The target was a coiled coil domain-containing protein from a Gammaproteobacteria bacterium, possibly just one domain of it. Its binding site lay mainly along helices, where hydrophobic side chains mingled with charged ones. The binder was an 83-residue minibinder.

Target sequence: MSIYTANIQKMETQLNVWNAQIKLLEARIASTSTNLKLLRARELNELRAQQRAAADILKEMKNATSEAWGEAKATADKIWDDLKIGIAAAHTEIK

Starting binder: SAVERLARLADRLAAAAPGDEAARERIRREIAEGVKGINFRQLMRAARRVLERLPPDEEGRRIARRALFLLLPYYFEYRRRQQ

A model of the two together, with the target as the first chain:
């Protein structure tokens, strides 16, 4: 397994966990009245869009040449960090 | 450069007043045109510049994040149509 493959699998696992966590947050909003005012519907929709765009980036990285890999990885790391923070914040607020 | 132009357009869209629909739509059209002819490497460079352009505080990161996730869908929609 190459270092590129190992990195991709790690990023993919994290993205799958976040997809599941977003689904749980969506279900909480659908089943709870106004107690979720701290996380506005727009912000949860933005987290879903973030996760979806991250999945598209990962798909492209699986096919990237070695020349493109370094640039993509550097940007993806920043995106994954931002998504991690956003998901954690949403979970804190929506309990 | 195309990369710099895209990054600034994304910042402008994210900062545009929600009530000014004409300005927002014009910026969206500029982004949709600007993603044509760039590749994935250039997109990642533009995205990185969006993420690094604003102050590192919470508000700056939130604006940069919003700008980034307005830019990326236009590129990936364009790519799907080309393939």
């Amino acid at each position: 397994m190459s270092i590129y493959t190992a990195n991709i699998q790690k990023m993919e696992t994290q993205l799958n966990v976040w997809n599941a966590q977003i689904k749980l947050l969506e279900a909480r909003i659908a089943s709870t009245s106004t107690n979720l005012k701290l996380l506005r519907a727009r912000e949860l929709n933005e987290l879903r869009a973030q996760q979806r765009a991250a999945a598209d980036i990962l798909k492209e990285m699986k096919n990237a040449t070695s020349e493109a890999w370094g640039e993509a990885k550097a940007t993806a790391d920043k995106i994954w960090d931002d998504l991690k923070i956003g998901i954690a914040a949403a979970h804190t607020e929506i309990k | 450069s195309a990369v710099e132009r895209l990054a600034r357009l994304a910042d402008r869209l994210a900062a545009a007043a929600p009530g000014d629909e004409a300005a927002r739509e014009r910026i969206r059209r500029e982004i949709a045109e600007g993603v044509k002819g760039i590749n994935f490497r250039q997109l990642m460079r533009a995205a990185r510049r969006v993420l690094e352009r604003l102050p590192p505080d919470e508000e700056g990161r939130r604006i940069a994040r919003r700008a980034l996730f307005l830019l990326l869908p236009y590129y990936f929609e364009y790519r799907r149509r080309q393939q």

All structures and binding changes described here were computed, and none was observed in an experiment.

At the start, the binder's third and fourth helices covered target residues including Ile57, Met61 and Ile79, and formed salt bridges with Glu46, Asp56, Glu60 and Asp82. Each mutant was built from and compared with the template, meaning the best design so far.

## Mutant 1: E52L+R65L

E52L+R65L likely disfavored complex formation strongly, and no reliable bound structure emerged. Binder Glu52 had made no stable contact, whereas Arg65 had rested against target Gln50 and formed a salt bridge with Asp82. Leucine cannot supply that charge, a plausible cost, though the pair left each substitution's share unknown.

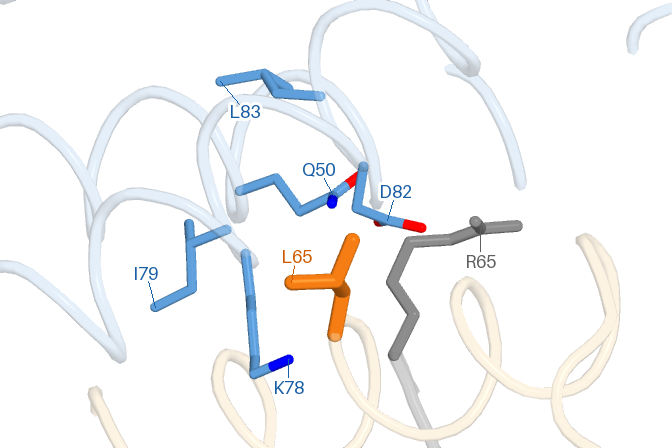
R65L overlaid on the template's pose near target Gln50, Ile79 and Asp82, with the old side chain gray, the new one orange and target residues blue. These views use one predicted model apiece and draw its polar contacts as dashes; a bond that most other predictions lack is treated as absent in the text.

## Mutant 2: M44A+R65D

The binder bearing M44A+R65D was predicted to stick far worse than the template, with no dependable pose. Binder Met44 had nestled among target Ile57, Glu71, Ala72 and Thr75, which alanine would struggle to span. Aspartate at 65 would also bring negative charge toward target Asp82. Either could explain the loss.

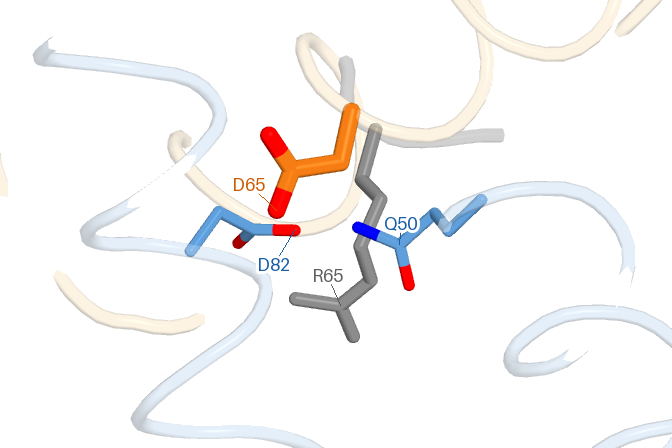
R65D overlaid on the template's pose, with target Gln50 and Asp82.

## Mutant 3: E58P

E58P yielded a much looser binder in the prediction, without a trustworthy pose. Binder Glu58 had no lasting target contact, so contacts did not explain this. Proline restricts the backbone and lacks an amide hydrogen, and may have disturbed the fourth helix here.

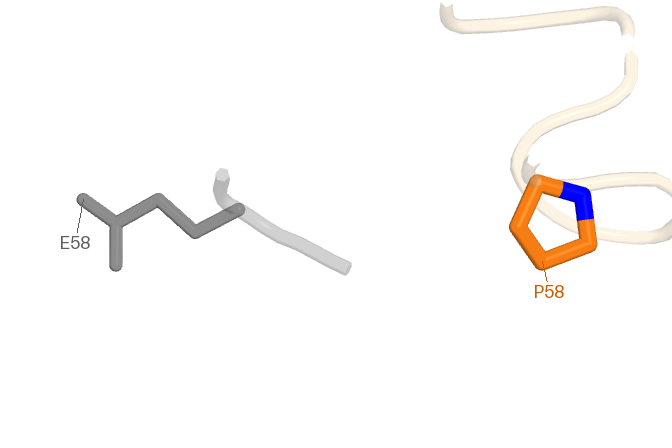
E58P overlaid on the template's pose, with no target residue close enough to draw.

## Mutant 4: E52I+R80Q

E52I+R80Q was computed to be very unfavorable for binding, leaving the binder's placement uncertain. Neutral glutamine could not reproduce binder Arg80's salt bridge with target Asp56. However, this mutant, like the first, also made binder Glu52 hydrophobic, which might have mattered even without a direct target contact.

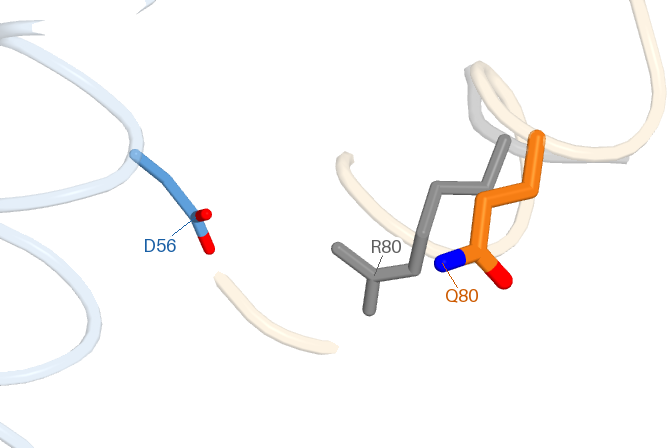
R80Q overlaid on the template's pose, with target Asp56.

## Mutant 5: I63R

The I63R form was predicted to grip the target more tightly and became the template. Neither isoleucine nor arginine at this fourth-helix position touched the target consistently. Binder Phe69 traded target Gln50 for Ala49, and binder Arg41 left target Ala68, but these shifts offered no clear explanation.

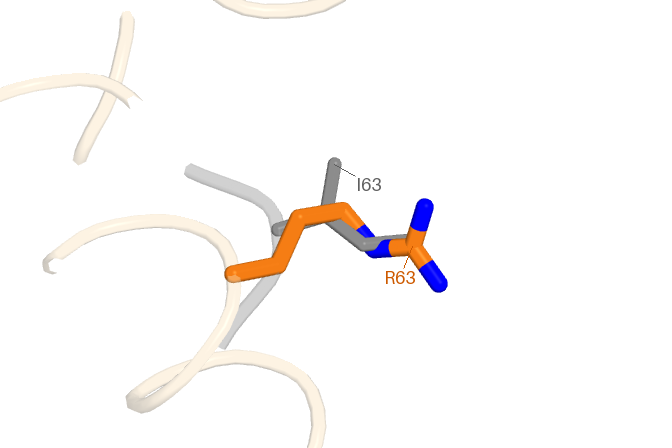
I63R, with no target residue close enough to draw.

## Mutant 6: F40E+R65V

With F40E+R65V, the expected result was a large loss of binding, and no convincing complex formed. Binder Phe40 had covered target Ile57, Glu60, Met61 and Ala72, a largely greasy patch whose one charge would repel glutamate. Valine also lacked the reach of binder Arg65, which in this template lay against target Leu47 and Gln50. The two effects could not be separated.

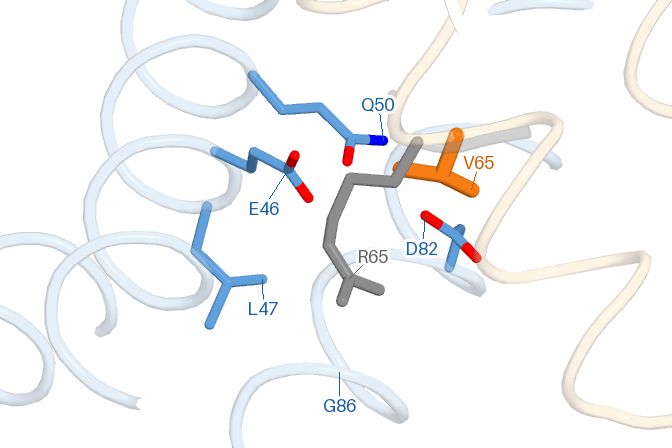
R65V overlaid on the template's pose, with target residues including Leu47, Gln50 and Asp82.

## Mutant 7: P73R

P73R likely favored complex formation and was carried forward. Binder position 73 made no persistent target contact before or after. Binder Arg41 regained target Ala68, while binder Leu68 left target Ile79 and binder Arg79 lost its salt bridge with target Glu60. Removing a proline from within the fourth helix may have steadied it.

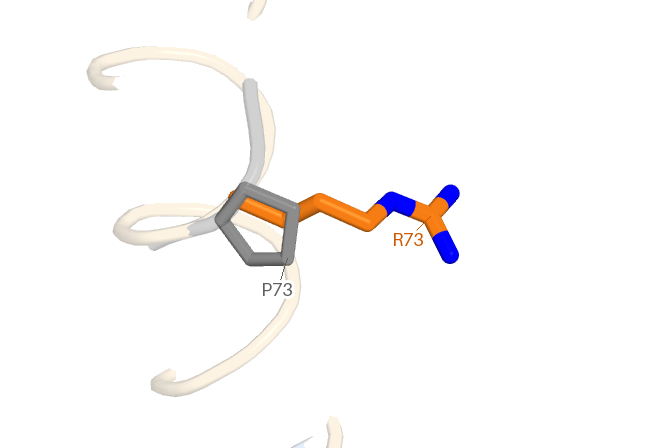
P73R, with no target residue near enough to show.

## Mutant 8: R66E+F69W

The binder bearing R66E+F69W was predicted to stick better than the template and replaced it. Binder Trp69 kept phenylalanine's contacts with target Gln50, Ala53 and Ile79, reached Leu83 and hydrogen-bonded to Asp82. Tryptophan's larger ring and NH donor seemed suited to this mixed surface. Binder Glu66 gave up arginine's salt bridge with target Glu46, and its separate effect remained unknown.

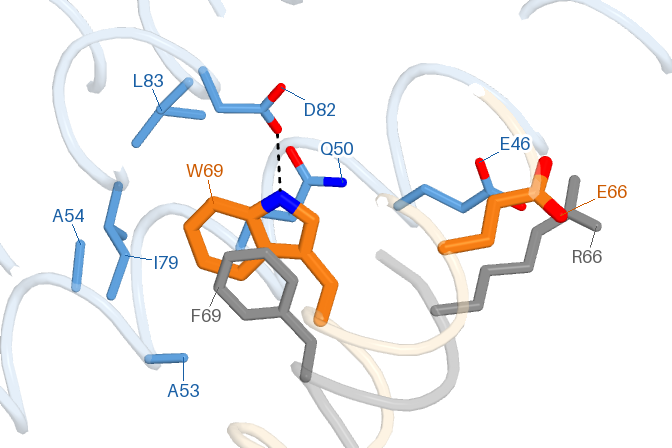
R66E+F69W, with target residues including Glu46, Gln50, Ile79, Asp82 and Leu83.

## Mutant 9: W69V

W69V yielded a looser binder in the calculation. Valine touched only target Ala49 and Gln50, losing Ala53, Ile79, Leu83 and the hydrogen bond to Asp82. Neighboring binder Leu72 also lost target Ile79. This single substitution supported the inference that position 69 benefited from a large side chain.

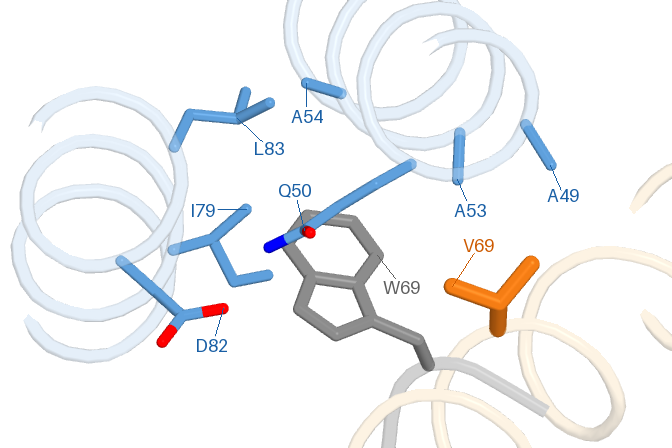
W69V, with target residues including Ala49, Gln50, Ile79, Asp82 and Leu83.

## Mutant 10: L51M

L51M was predicted to be unfavorable for binding. In the binder's third helix, leucine and methionine both leaned on target Lys78, so the contacts left the decline unexplained. Methionine's greater flexibility may have carried a cost with no new interaction to repay it.

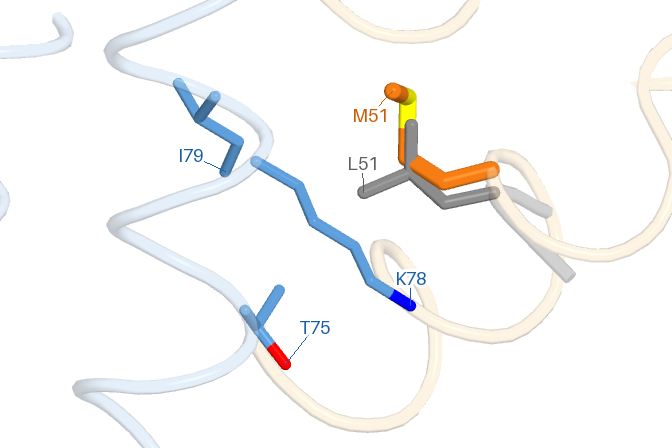
L51M, with target Thr75, Lys78 and Ile79.

## Mutant 11: F76L

The F76L form was modelled as gripping about as tightly as the template, which was retained. Leucine kept target Asp56 and Ile57 and exchanged Glu60 for Ala53, while binder Arg79 recovered its salt bridge with target Glu60. An aromatic ring seemed dispensable at this fourth-helix position.

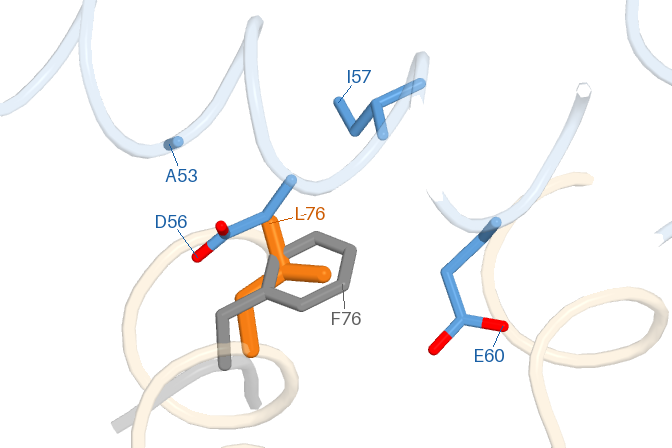
F76L, with target Ala53, Asp56, Ile57 and Glu60.

## Mutant 12: L72K

When the binder took on L72K, the predicted result was a severe loss of binding, with no credible pose. Binder Leu72 had sat against target Ile57 and Ile79. Lysine would place a charge between these hydrophobic side chains, probably giving up water without finding a partner.

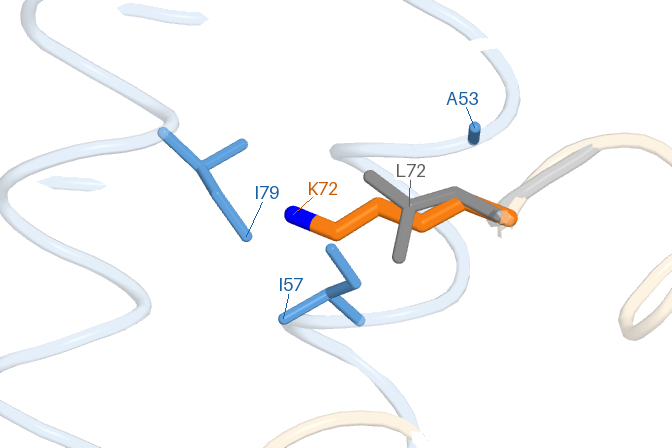
L72K overlaid on the template's pose, with target Ala53, Ile57 and Ile79.

## Mutant 13: R65T+W69F

R65T+W69F likely disfavored complex formation. Binder Thr65 only grazed target Gln50 and Asp82, losing arginine's salt bridge. Binder Phe69 retained target Gln50, Ala53 and Ile79 but lost Leu83 and the hydrogen bond to Asp82. Both polar links to Asp82 thus vanished together, a likely cause that could not be pinned on either substitution.

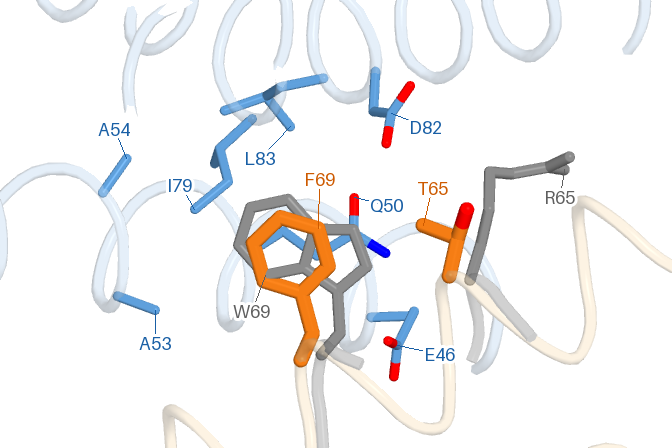
R65T+W69F, with target residues including Gln50, Ile79, Asp82 and Leu83.

## Mutant 14: F76Y

The binder bearing F76Y was predicted to stick about as well as the template, which stayed in place. The pose differed, however. Whereas binder Phe76 had faced target Asp56, Ile57 and Glu60, tyrosine met Lys78 and Ile79 and hydrogen-bonded to Asp82. The tie therefore said little about tyrosine's fit at the original site.

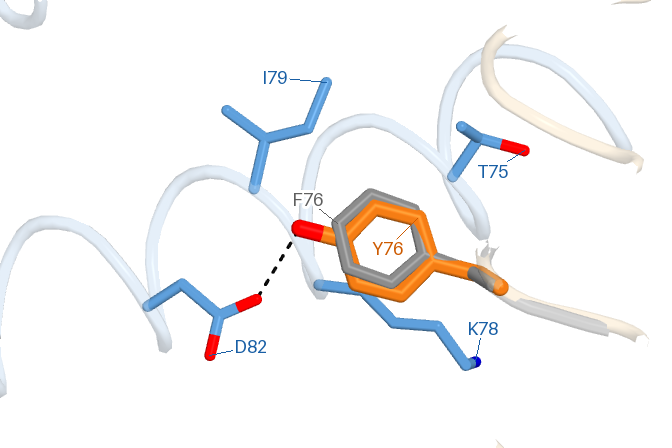
F76Y with the old binder overlaid on the new pose, beside target Thr75, Lys78, Ile79 and Asp82.

## Mutant 15: F40W+L51H

F40W+L51H yielded a binder predicted to be tighter, and it became the template. Binder Trp40 kept target Glu60, Met61 and Ala72, left Ile57 and spread onto Ala64 and Ala68, whose small side chains plausibly left room for its ring. Binder His51 stayed on target Lys78 and hydrogen-bonded to Asp82, while binder Trp69 now only packed against Asp82. Either substitution, or both, could have produced the gain.

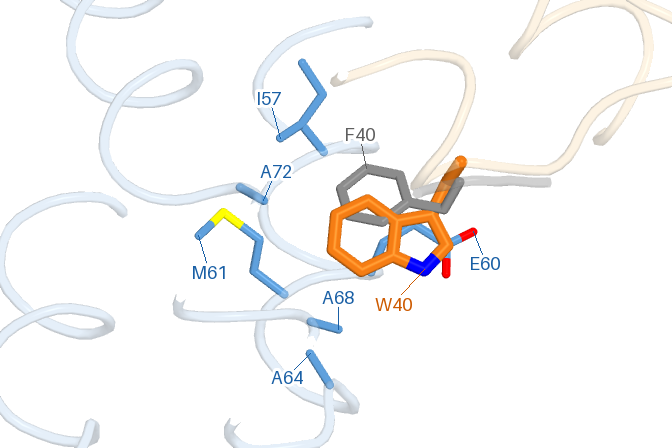
F40W, with target Ile57, Glu60, Met61, Ala64, Ala68 and Ala72.

## Mutant 16: R48M+H51M

R48M+H51M was computed to be highly unfavorable for binding, and gave no reliable structure of the complex. Binder Arg48 had lain against target Thr75, and methionine could not replace binder His51's hydrogen bond to target Asp82. Methionine at 51 had already fared worse than leucine, but the substitution at 48 may also have contributed.

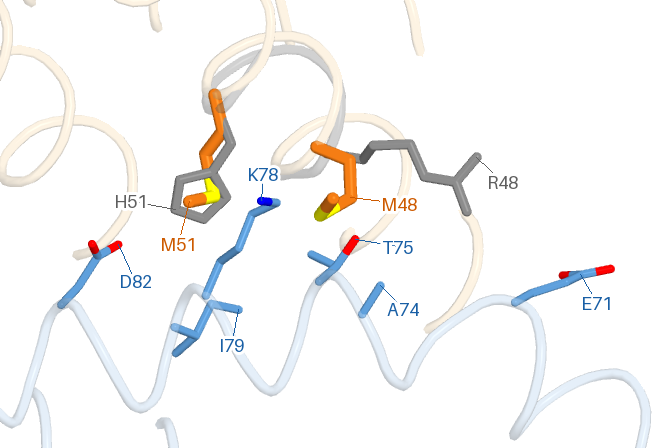
R48M+H51M overlaid on the template's pose, with target residues including Thr75, Lys78 and Asp82.

## The final design and what the target favored

Mutant 15 was the best overall, carrying F40W+L51H+I63R+R66E+F69W+P73R. It was predicted to bind far better than the starting design, with a confidently modelled interface.

Final binder: SAVERLARLADRLAAAAPGDEAARERIRREIAEGVKGINWRQLMRAARRVHERLPPDEEGRRRAREALWLLLRYYFEYRRRQQ

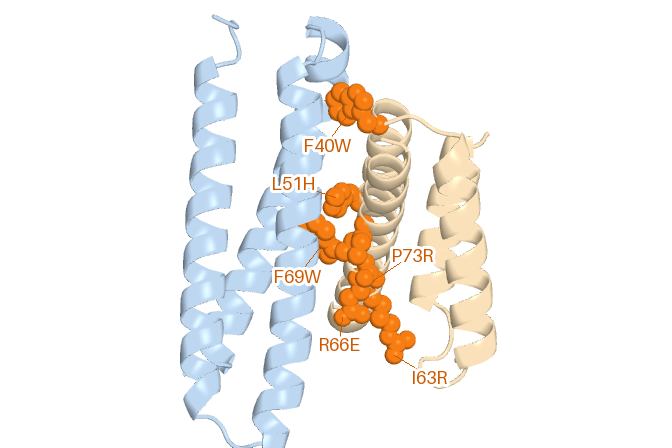
The final complex, with the target pale blue, the binder pale orange and side chains that differ from the start as orange spheres.

The predictions favored a hydrophobic center: binder Trp40 over target Met61 and nearby alanines, Met44 against Ile57 and Ile79, Trp69 reaching Ile79 and Leu83, and Leu72 on Ile79. Binder position 76 accepted leucine as readily as phenylalanine.

Around that center, the favored design met the target's acids with positive charges and hydrogen-bonding groups. Binder Arg65 and His51 engaged target Asp82, Arg41 and Arg45 paired with Glu71, and Arg80 with Asp56. Away from direct contact, arginine was preferred to isoleucine at binder position 63 and to proline at 73.

The clearest things to avoid in the binder, according to the predictions, were lysine at 72, proline at 58, valine at 69 and methionine at 51. Paired substitutions also argued, less directly, against an acid at 40, alanine at 44, a hydrophobic residue at 52, and giving up arginine at 48, 65 or 80.